Researcher: The target is (3R)-hydroxymyristoyl-(acyl carrier protein) dehydratase from Planctomycetota: MKKAFPSPPEILPHAYPFIMIDKIIKFEEKISIVCIKNVSLNDEYLGGHYQKNTNFPALPQVLVLEAMVQSSGLVLGNTKDKVAYLCLIKEATFEKSVVAGDQLVITSRITQSFTPFYVFEAVATVDSEIASKAVITLSLTIKGTT

The starting antibody Fv, numbered sequentially along each chain, is: VH: QVQLVQSGAEVKKPGSSVKVSCKASGGNINKYMISWVRQAPGQGLEWMGWIVLVFDLINYAQKFQGRVIITADESSNTAYMELNSLKSEDTAVYYCAKSDKEDDDDDDDYSLPPMDIWGQGTMVTVSS VL: DIVLTQTPLSLPVSLGDQASISCRSSQSLLDSNGNNYLHWYLQKPGQSPKLLIYKASNRFSGVPDRFSGSGSGTDFTLKISRVEAEDLGVYFCSQAIPNQPTTFGAGTKLELK

Computed backbone of the complex, before any changes:
């Protein structure tokens, strides 16, 4: 039996108030994307999520997923006037920790669509080794403007 | 050309459950969004939920969350709505409706597709 | 939830009259590309609802041209230029914003005087 939409925290729209993606290195609109996130010790975003440890701090798994979700949303192209809402994540796995100093390479591609809904297969790698995989369903909708 | 044929009327006691079927003909259910909408006697339309079968994506109205189960079976080309813990206020006609999105010109149209074909309705009466 | 307020709730007419039905949304249904995410349905007596107008102003296939939809943002209107007997029934507006609960107006009953 499938559950309905994810719980409110999983489906709440996040107008990207913070952009995790540093750059796009491949892009085919409505098909696929490859994005880069360089994980830094000086990233204030990471400082709020890491504990006080003396090794390189690990990026929390929820933030790895968030980077994968943001990369998936970028596949849809012009997002200036639109908000991508997370509808569902399934088959999420975390094979290795992502730490400060790593370069996270995120590949995401559309596998199915029923507009306004899109299903993505997303893979995040570090040094060409899989760090995380997920199947992500997003919905595009309009921003509240008037 | 596409038709949605629903199961027949049912009379139920409070506390029981009902499962309404919605069989598609002339089309393939895995290409549709199937919505469930009810109408109490003399009242307006109330959305209960929908399913996009190809994604296993289901959305329930908050009012019915925990009481409603929406499913579909591609092999029988049939969608189902089950409503549990029936009360007298659940007496209504229950409709299924399909939407599809043939988007050859809709790169910038992200609305939910309209419900263009409706089933004939299933009367469910909950008598105390 | 997005609330749709229809006025009037009952609209008595004579055949041949012009009729006008209003739907007001609690929030804008307009996107930056000019699309309004509102649909109109007609439910004739004893029948299932049927789609009339999608995206505020587009007539669905087979809908007579005496029906027209207009409006934008929060205020929408359905007009019937000359009411025929087959037009009697209840008219519902519905909003189509993704990731919002689908909602309907309360309905406007078009009936003979």

Modeller: None of these antibodies has been made or assayed, so every structure and binding effect is a prediction.

Researcher: The first mutant has arginine in place of heavy Ser111, which grazes target Thr115 and Pro116. It also has glycine in place of light Ser32, which lies against target Asp81 and hydrogen-bonds to it. What happens?

Modeller: It scores far below the starting antibody, which remains the parent, the best design so far. No reliable bound arrangement emerges. Arginine may crowd the loop, or glycine may cost a useful bond, but the effects cannot be separated.

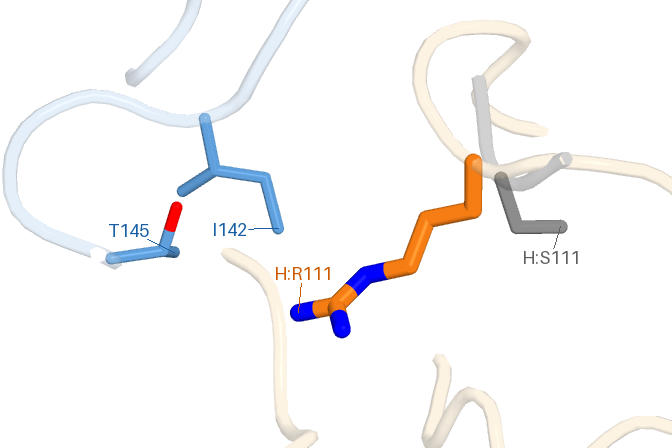
Arginine in place of heavy Ser111 near target Ile142 and Thr145, with the old side chain gray, the new one orange and target residues blue. The close-ups each come from a single predicted structure, whose polar contacts are dashed; a bond that most other predictions lack is treated as absent in the text.

Researcher: Heavy Lys101, in CDR-H3, only brushes target Phe114 and Thr115. What about aspartate there?

Modeller: That is predicted to strengthen binding, and the mutant becomes the parent. Asp101 rests against Phe114 and hydrogen-bonds to the backbone of Thr115. A short carboxylate can accept a bond from a backbone amide, which lysine cannot, and that probably explains the gain.

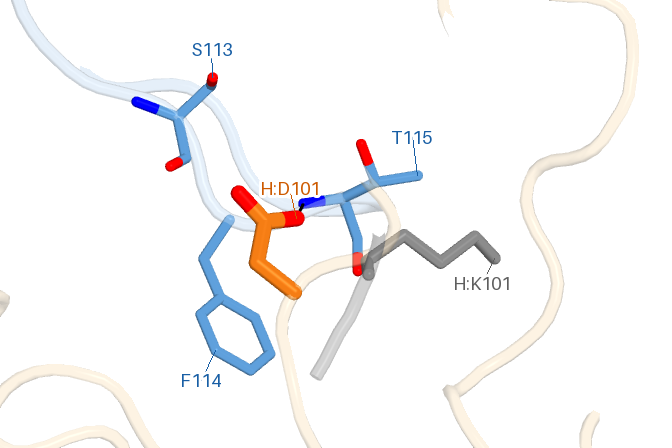
Aspartate in place of heavy Lys101, with target Ser113, Phe114 and Thr115.

Researcher: Heavy Leu112 sits on target Pro116 and Phe117, and light Leu30 skims target Ile142. Suppose phenylalanine replaces Leu112 and tyrosine replaces Leu30.

Modeller: The pair scores below the parent and is dropped. The rings reach only what the leucines did, while heavy Met33 loses target Phe117 and light Asn99 loses a hydrogen bond to target Thr141. Extra bulk at either site may shift the fit.

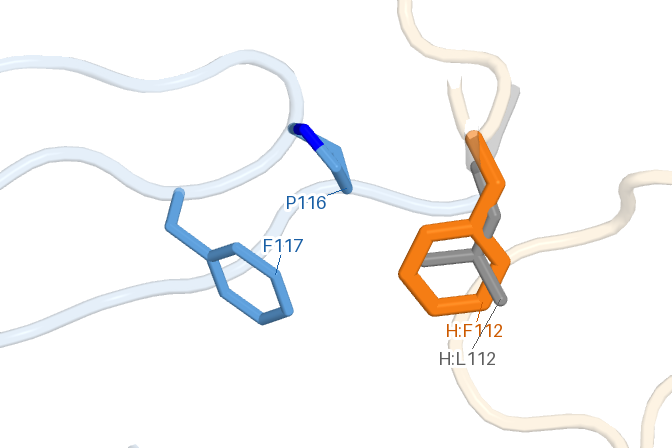
Phenylalanine in place of heavy Leu112, with target Pro116 and Phe117.

Researcher: What does glycine do in place of heavy Asp101, with its contact on target Phe114 and its bond to the Thr115 backbone?

Modeller: It is predicted to weaken binding, so aspartate stays. Glycine hardly reaches either residue, and the bond from light Asn99 to target Thr141 disappears too. This suggests aspartate contributes something itself, beyond removing lysine's charge.

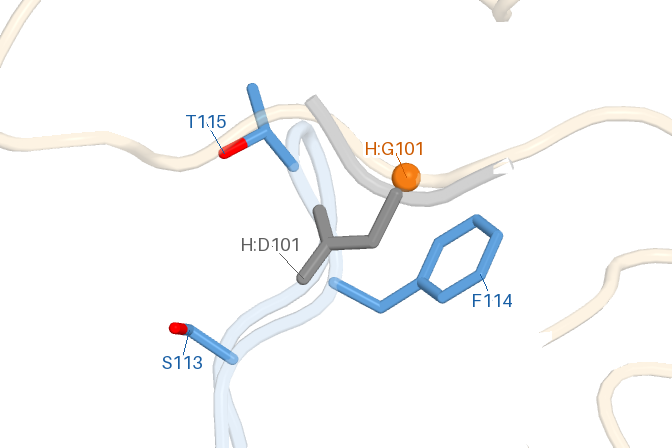
Glycine in place of heavy Asp101, with target Ser113, Phe114 and Thr115.

Researcher: Heavy Met33, in CDR-H1, lies against target Phe114 and Phe117. How does tyrosine fare there?

Modeller: Far below the parent, with no dependable model of the complex, so methionine is kept. Its flexible chain can bend around aromatic rings, whereas a rigid tyrosine may not fit.

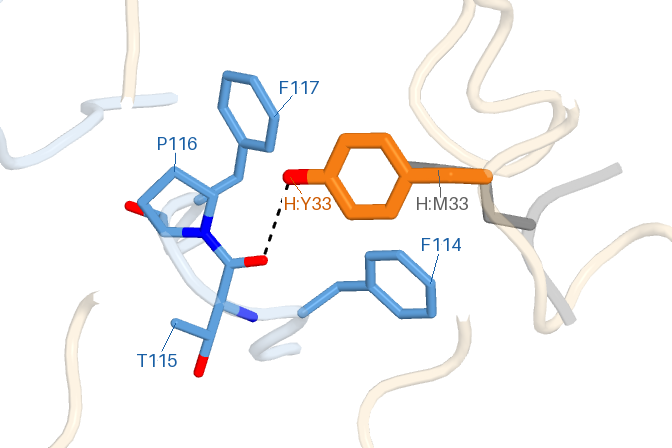
Tyrosine in place of heavy Met33, with target Phe114, Thr115, Pro116 and Phe117.

Researcher: Heavy Phe55, in CDR-H2, covers target Gln112, Ser113, Phe114, Phe117 and Val119, and heavy Pro113 meets Phe114. What if leucine replaces Phe55 and arginine replaces Pro113?

Modeller: The mutant scores level with the parent and is not adopted. Leucine covers the same patch, so a ring seems unnecessary. Arginine finds no lasting partner, heavy Met33 loses Phe117, and light Ser32 loses a backbone hydrogen bond to target Asp81. One substitution could be offsetting the other.

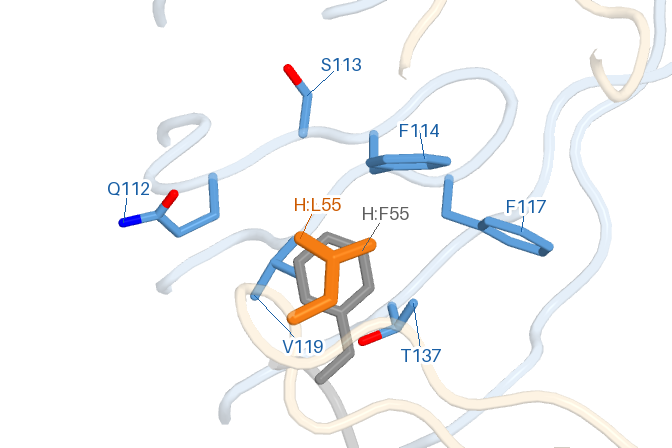
Leucine in place of heavy Phe55, with target Gln112, Ser113, Phe114, Phe117, Val119 and Thr137.

Researcher: Now take asparagine in place of heavy Pro113, beside target Phe114, together with tyrosine in place of light Leu29, which just reaches target Ile142.

Modeller: Together they are predicted to weaken binding sharply, and neither is kept. The complex is too uncertain to read contacts from. Since the arginine mutant tolerated losing proline, tyrosine may be disturbing CDR-L1, though asparagine could also be responsible.

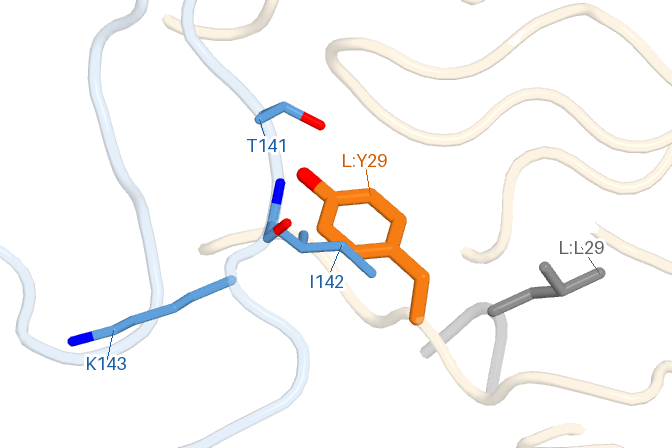
Tyrosine in place of light Leu29, laid onto the parent's pose, with target Thr141, Ile142 and Lys143.

Researcher: Heavy Tyr110 hydrogen-bonds to target Lys30 and leans on Lys82, Thr115, Tyr118 and Leu140. What comes of aspartate there?

Modeller: Predicted binding hardly changes, and tyrosine stays. Aspartate still touches Lys82 and Leu140 and forms a salt bridge with Lys82. The charge pairing plausibly makes up for the ring's wider reach.

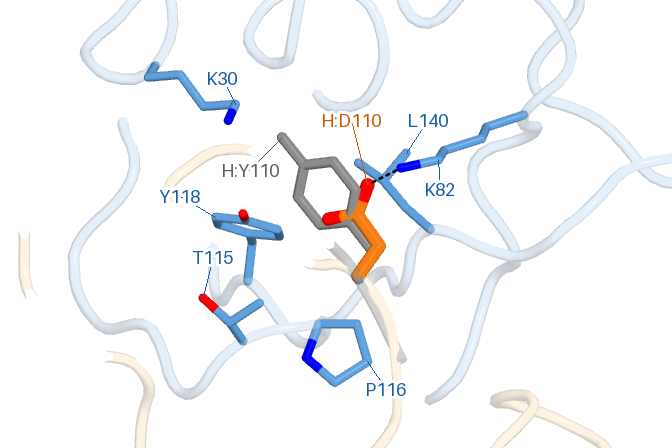
Aspartate in place of heavy Tyr110, with target Lys30, Lys82, Thr115, Pro116, Tyr118 and Leu140.

Researcher: Heavy Val52 touches target Phe114 and Phe117, while heavy Asp103 has no regular partner. How about isoleucine in place of Val52 and glycine in place of Asp103?

Modeller: This mutant scores above the parent and replaces it. Ile52 meets the same rings, and Gly103 brushes target Thr115. Heavy Asp104 gains a hydrogen bond to target Tyr118, and heavy Tyr110 now reaches target Pro116. Isoleucine may fill the space better, or glycine may let the very acidic CDR-H3 settle. Neither can be credited alone.

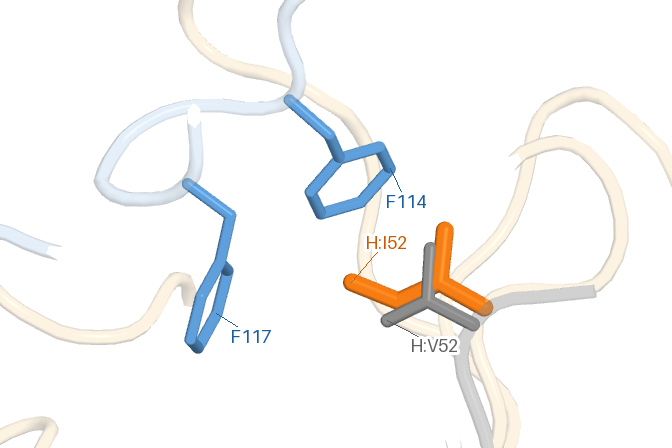
Isoleucine in place of heavy Val52, with target Phe114 and Phe117.

Researcher: Light Tyr37, in CDR-L1, rests on target Ile142. What is the effect of glutamine?

Modeller: A large predicted weakening of binding, so tyrosine is retained. Glutamine makes no stable contact. Heavy Tyr110 loses target Lys30 and Thr115, and heavy Asp104 loses target Tyr118, although Tyr110 and light Pro98 gain contacts with target Thr141. The ring may help hold neighbouring CDR-H3 in position.

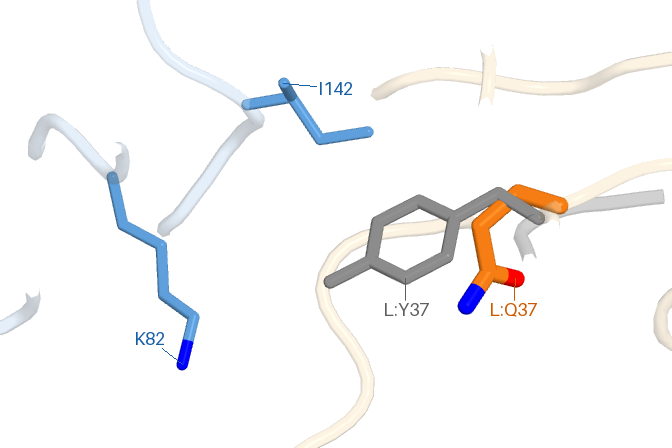
Glutamine in place of light Tyr37, with target Lys82 and Ile142.

Researcher: Heavy Phe55 still covers its patch, and its backbone hydrogen-bonds to target Lys90. Light Asn99, in CDR-L3, touches target Tyr85 and hydrogen-bonds to Thr141 and Thr145. What about valine in place of Phe55 and glycine in place of Asn99?

Modeller: The combination is predicted to strengthen binding and becomes the parent. Valine keeps target Ser113, Phe114, Phe117 and Val119, but not Gln112 or the backbone bond. Glycine has no persistent contact, and heavy Asp104 loses target Tyr118. However, heavy Val54 now meets Phe114, and heavy Asp56 forms a salt bridge with Lys90. A smaller side chain may let CDR-H2 seat better, though glycine's share is unknown.

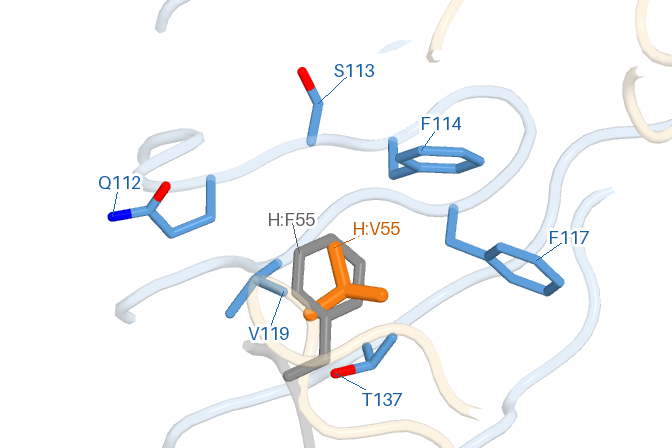
Valine in place of heavy Phe55, with target Gln112, Ser113, Phe114, Phe117, Val119 and Thr137.

Researcher: Heavy Asp101, against target Phe114, now hydrogen-bonds to both the backbone and side chain of Thr115. How does threonine compare?

Modeller: It scores below the parent, which keeps aspartate. Threonine touches Phe114 but makes neither bond, and heavy Val54 loses Phe114. As with lysine and glycine, the likely shortfall is the missing grip on Thr115.

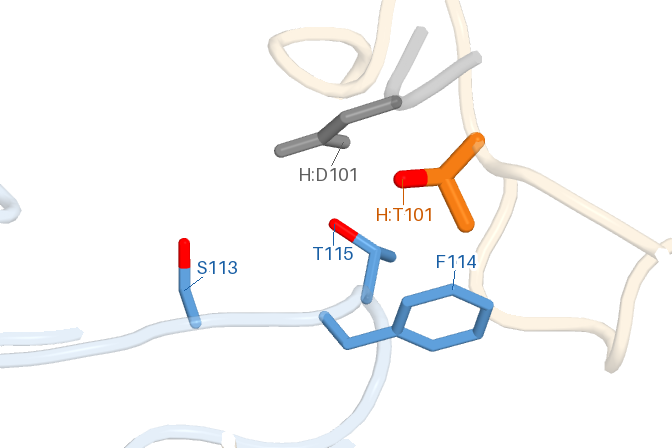
Threonine in place of heavy Asp101, with target Ser113, Phe114 and Thr115.

Researcher: Heavy Ser111 grazes target Pro116. What does asparagine do there?

Modeller: It leaves predicted binding much the same, and serine stays. Asparagine forms no consistent contact, so this position seems to contribute little directly.

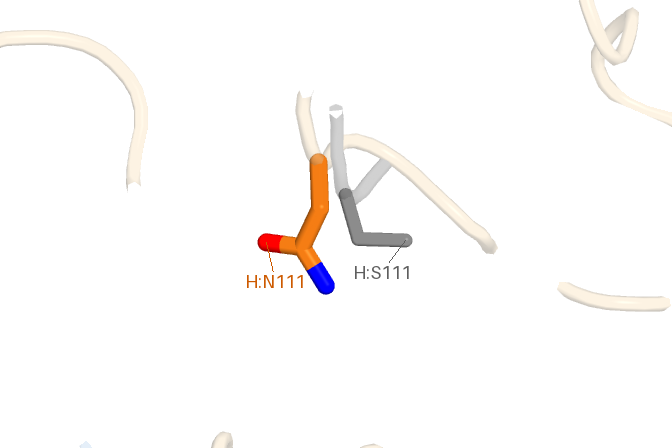
Asparagine in place of heavy Ser111, with no target residue close enough to be drawn.

Researcher: And glutamate in place of heavy Asp100, which lightly touches target Phe114?

Modeller: It scores on a par with the parent and is not carried forward. Glutamate is just as peripheral, although heavy Asp101 settles against target Thr115. The same charge on a longer chain apparently matters little here.

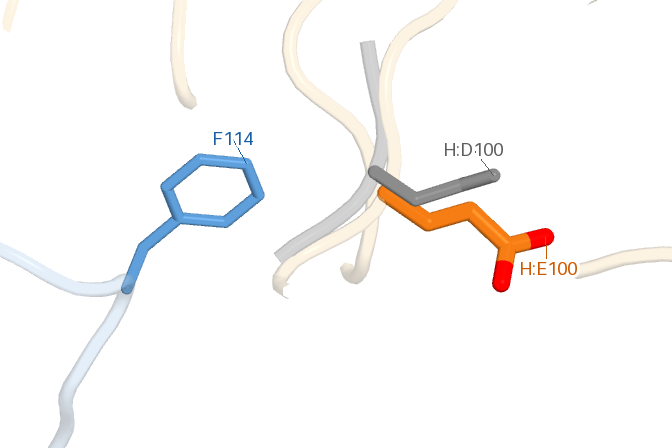
Glutamate in place of heavy Asp100, with target Phe114.

Researcher: Light Ile97 only skims target Thr145. What if it becomes valine?

Modeller: No real change in binding is predicted, so isoleucine remains. Valine skims Thr145 too, and heavy Val54 loses target Phe114 without evident cost. The missing methyl group probably buried little surface.

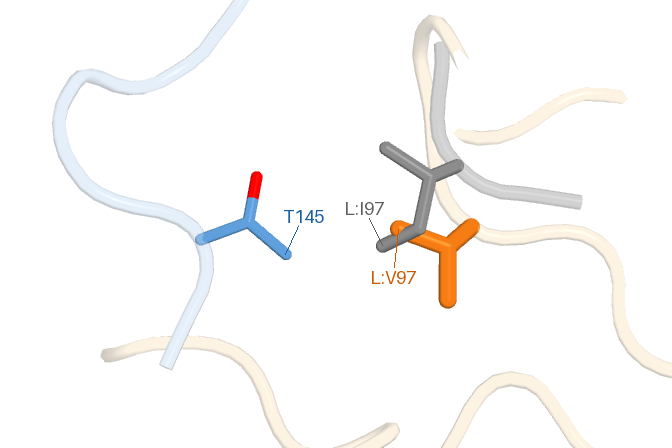
Valine in place of light Ile97, with target Thr145.

Researcher: Heavy Asp56 has its salt bridge with target Lys90, and light Ser32 now brushes target Ile142. What about tyrosine in place of Asp56 and aspartate in place of Ser32?

Modeller: The mutant scores about even with the parent, which stands. Tyrosine lies against target Lys90 and Val119 and hydrogen-bonds to Gln112, while aspartate grazes Ile142 and Lys143. The backbones of heavy Val54 and Val55 gain bonds to target Gln112 and Thr137 respectively, but Val54 loses Phe114. These gains may simply balance the lost salt bridge.

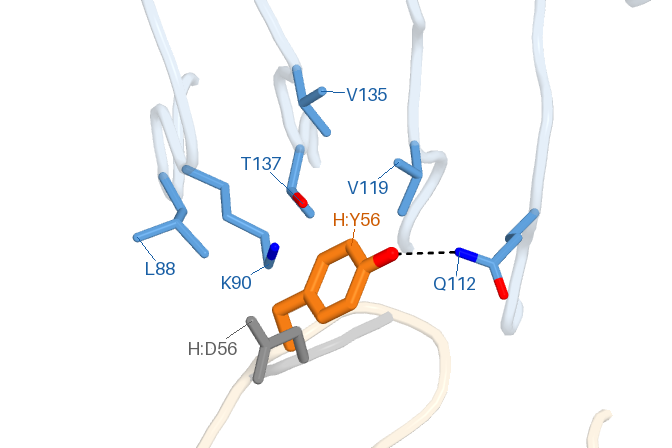
Tyrosine in place of heavy Asp56, with target Leu88, Lys90, Gln112, Val119, Val135 and Thr137.

Researcher: Which design is best overall?

Modeller: The one with heavy Ile52, Val55, Asp101 and Gly103, and light Gly99. It scores far above the starting antibody, with a moderately confident predicted interface. Its sequence is: VH: QVQLVQSGAEVKKPGSSVKVSCKASGGNINKYMISWVRQAPGQGLEWMGWIILVVDLINYAQKFQGRVIITADESSNTAYMELNSLKSEDTAVYYCAKSDDEGDDDDDDYSLPPMDIWGQGTMVTVSS VL: DIVLTQTPLSLPVSLGDQASISCRSSQSLLDSNGNNYLHWYLQKPGQSPKLLIYKASNRFSGVPDRFSGSGSGTDFTLKISRVEAEDLGVYFCSQAIPGQPTTFGAGTKLELK

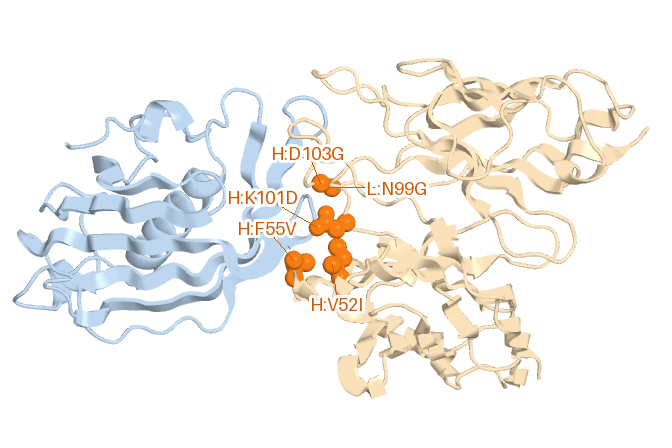
The whole final complex, with the target pale blue, the binder pale orange and side chains that differ from the start as orange spheres.

Researcher: So what does this target want from a binder?

Modeller: The predictions favor a close hydrophobic fit around target Phe114, Pro116 and Phe117. Heavy Met33, Trp50, Ile52, Val54, Val55, Leu57, Leu112 and Pro113 supply it, mostly with aliphatic side chains, though Trp50, Val54 and Leu57 were never varied.

The clearest polar preference is aspartate at heavy 101, bonding to target Thr115, where lysine, glycine and threonine all score lower. The lysines at the rim allow more choice. Aspartate or tyrosine can serve at heavy 110, by target Lys82, and apparently at heavy 56, by target Lys90.

The predictions argue against tyrosine at heavy 33 and glutamine in place of light Tyr37, even though the final interface rests on the heavy chain. Bulkier residues at heavy 111 and 112 or light 29 and 30 also call for caution, although that evidence comes only from paired substitutions. Conservative changes at marginal positions, such as heavy 100 and light 97, are predicted to gain nothing.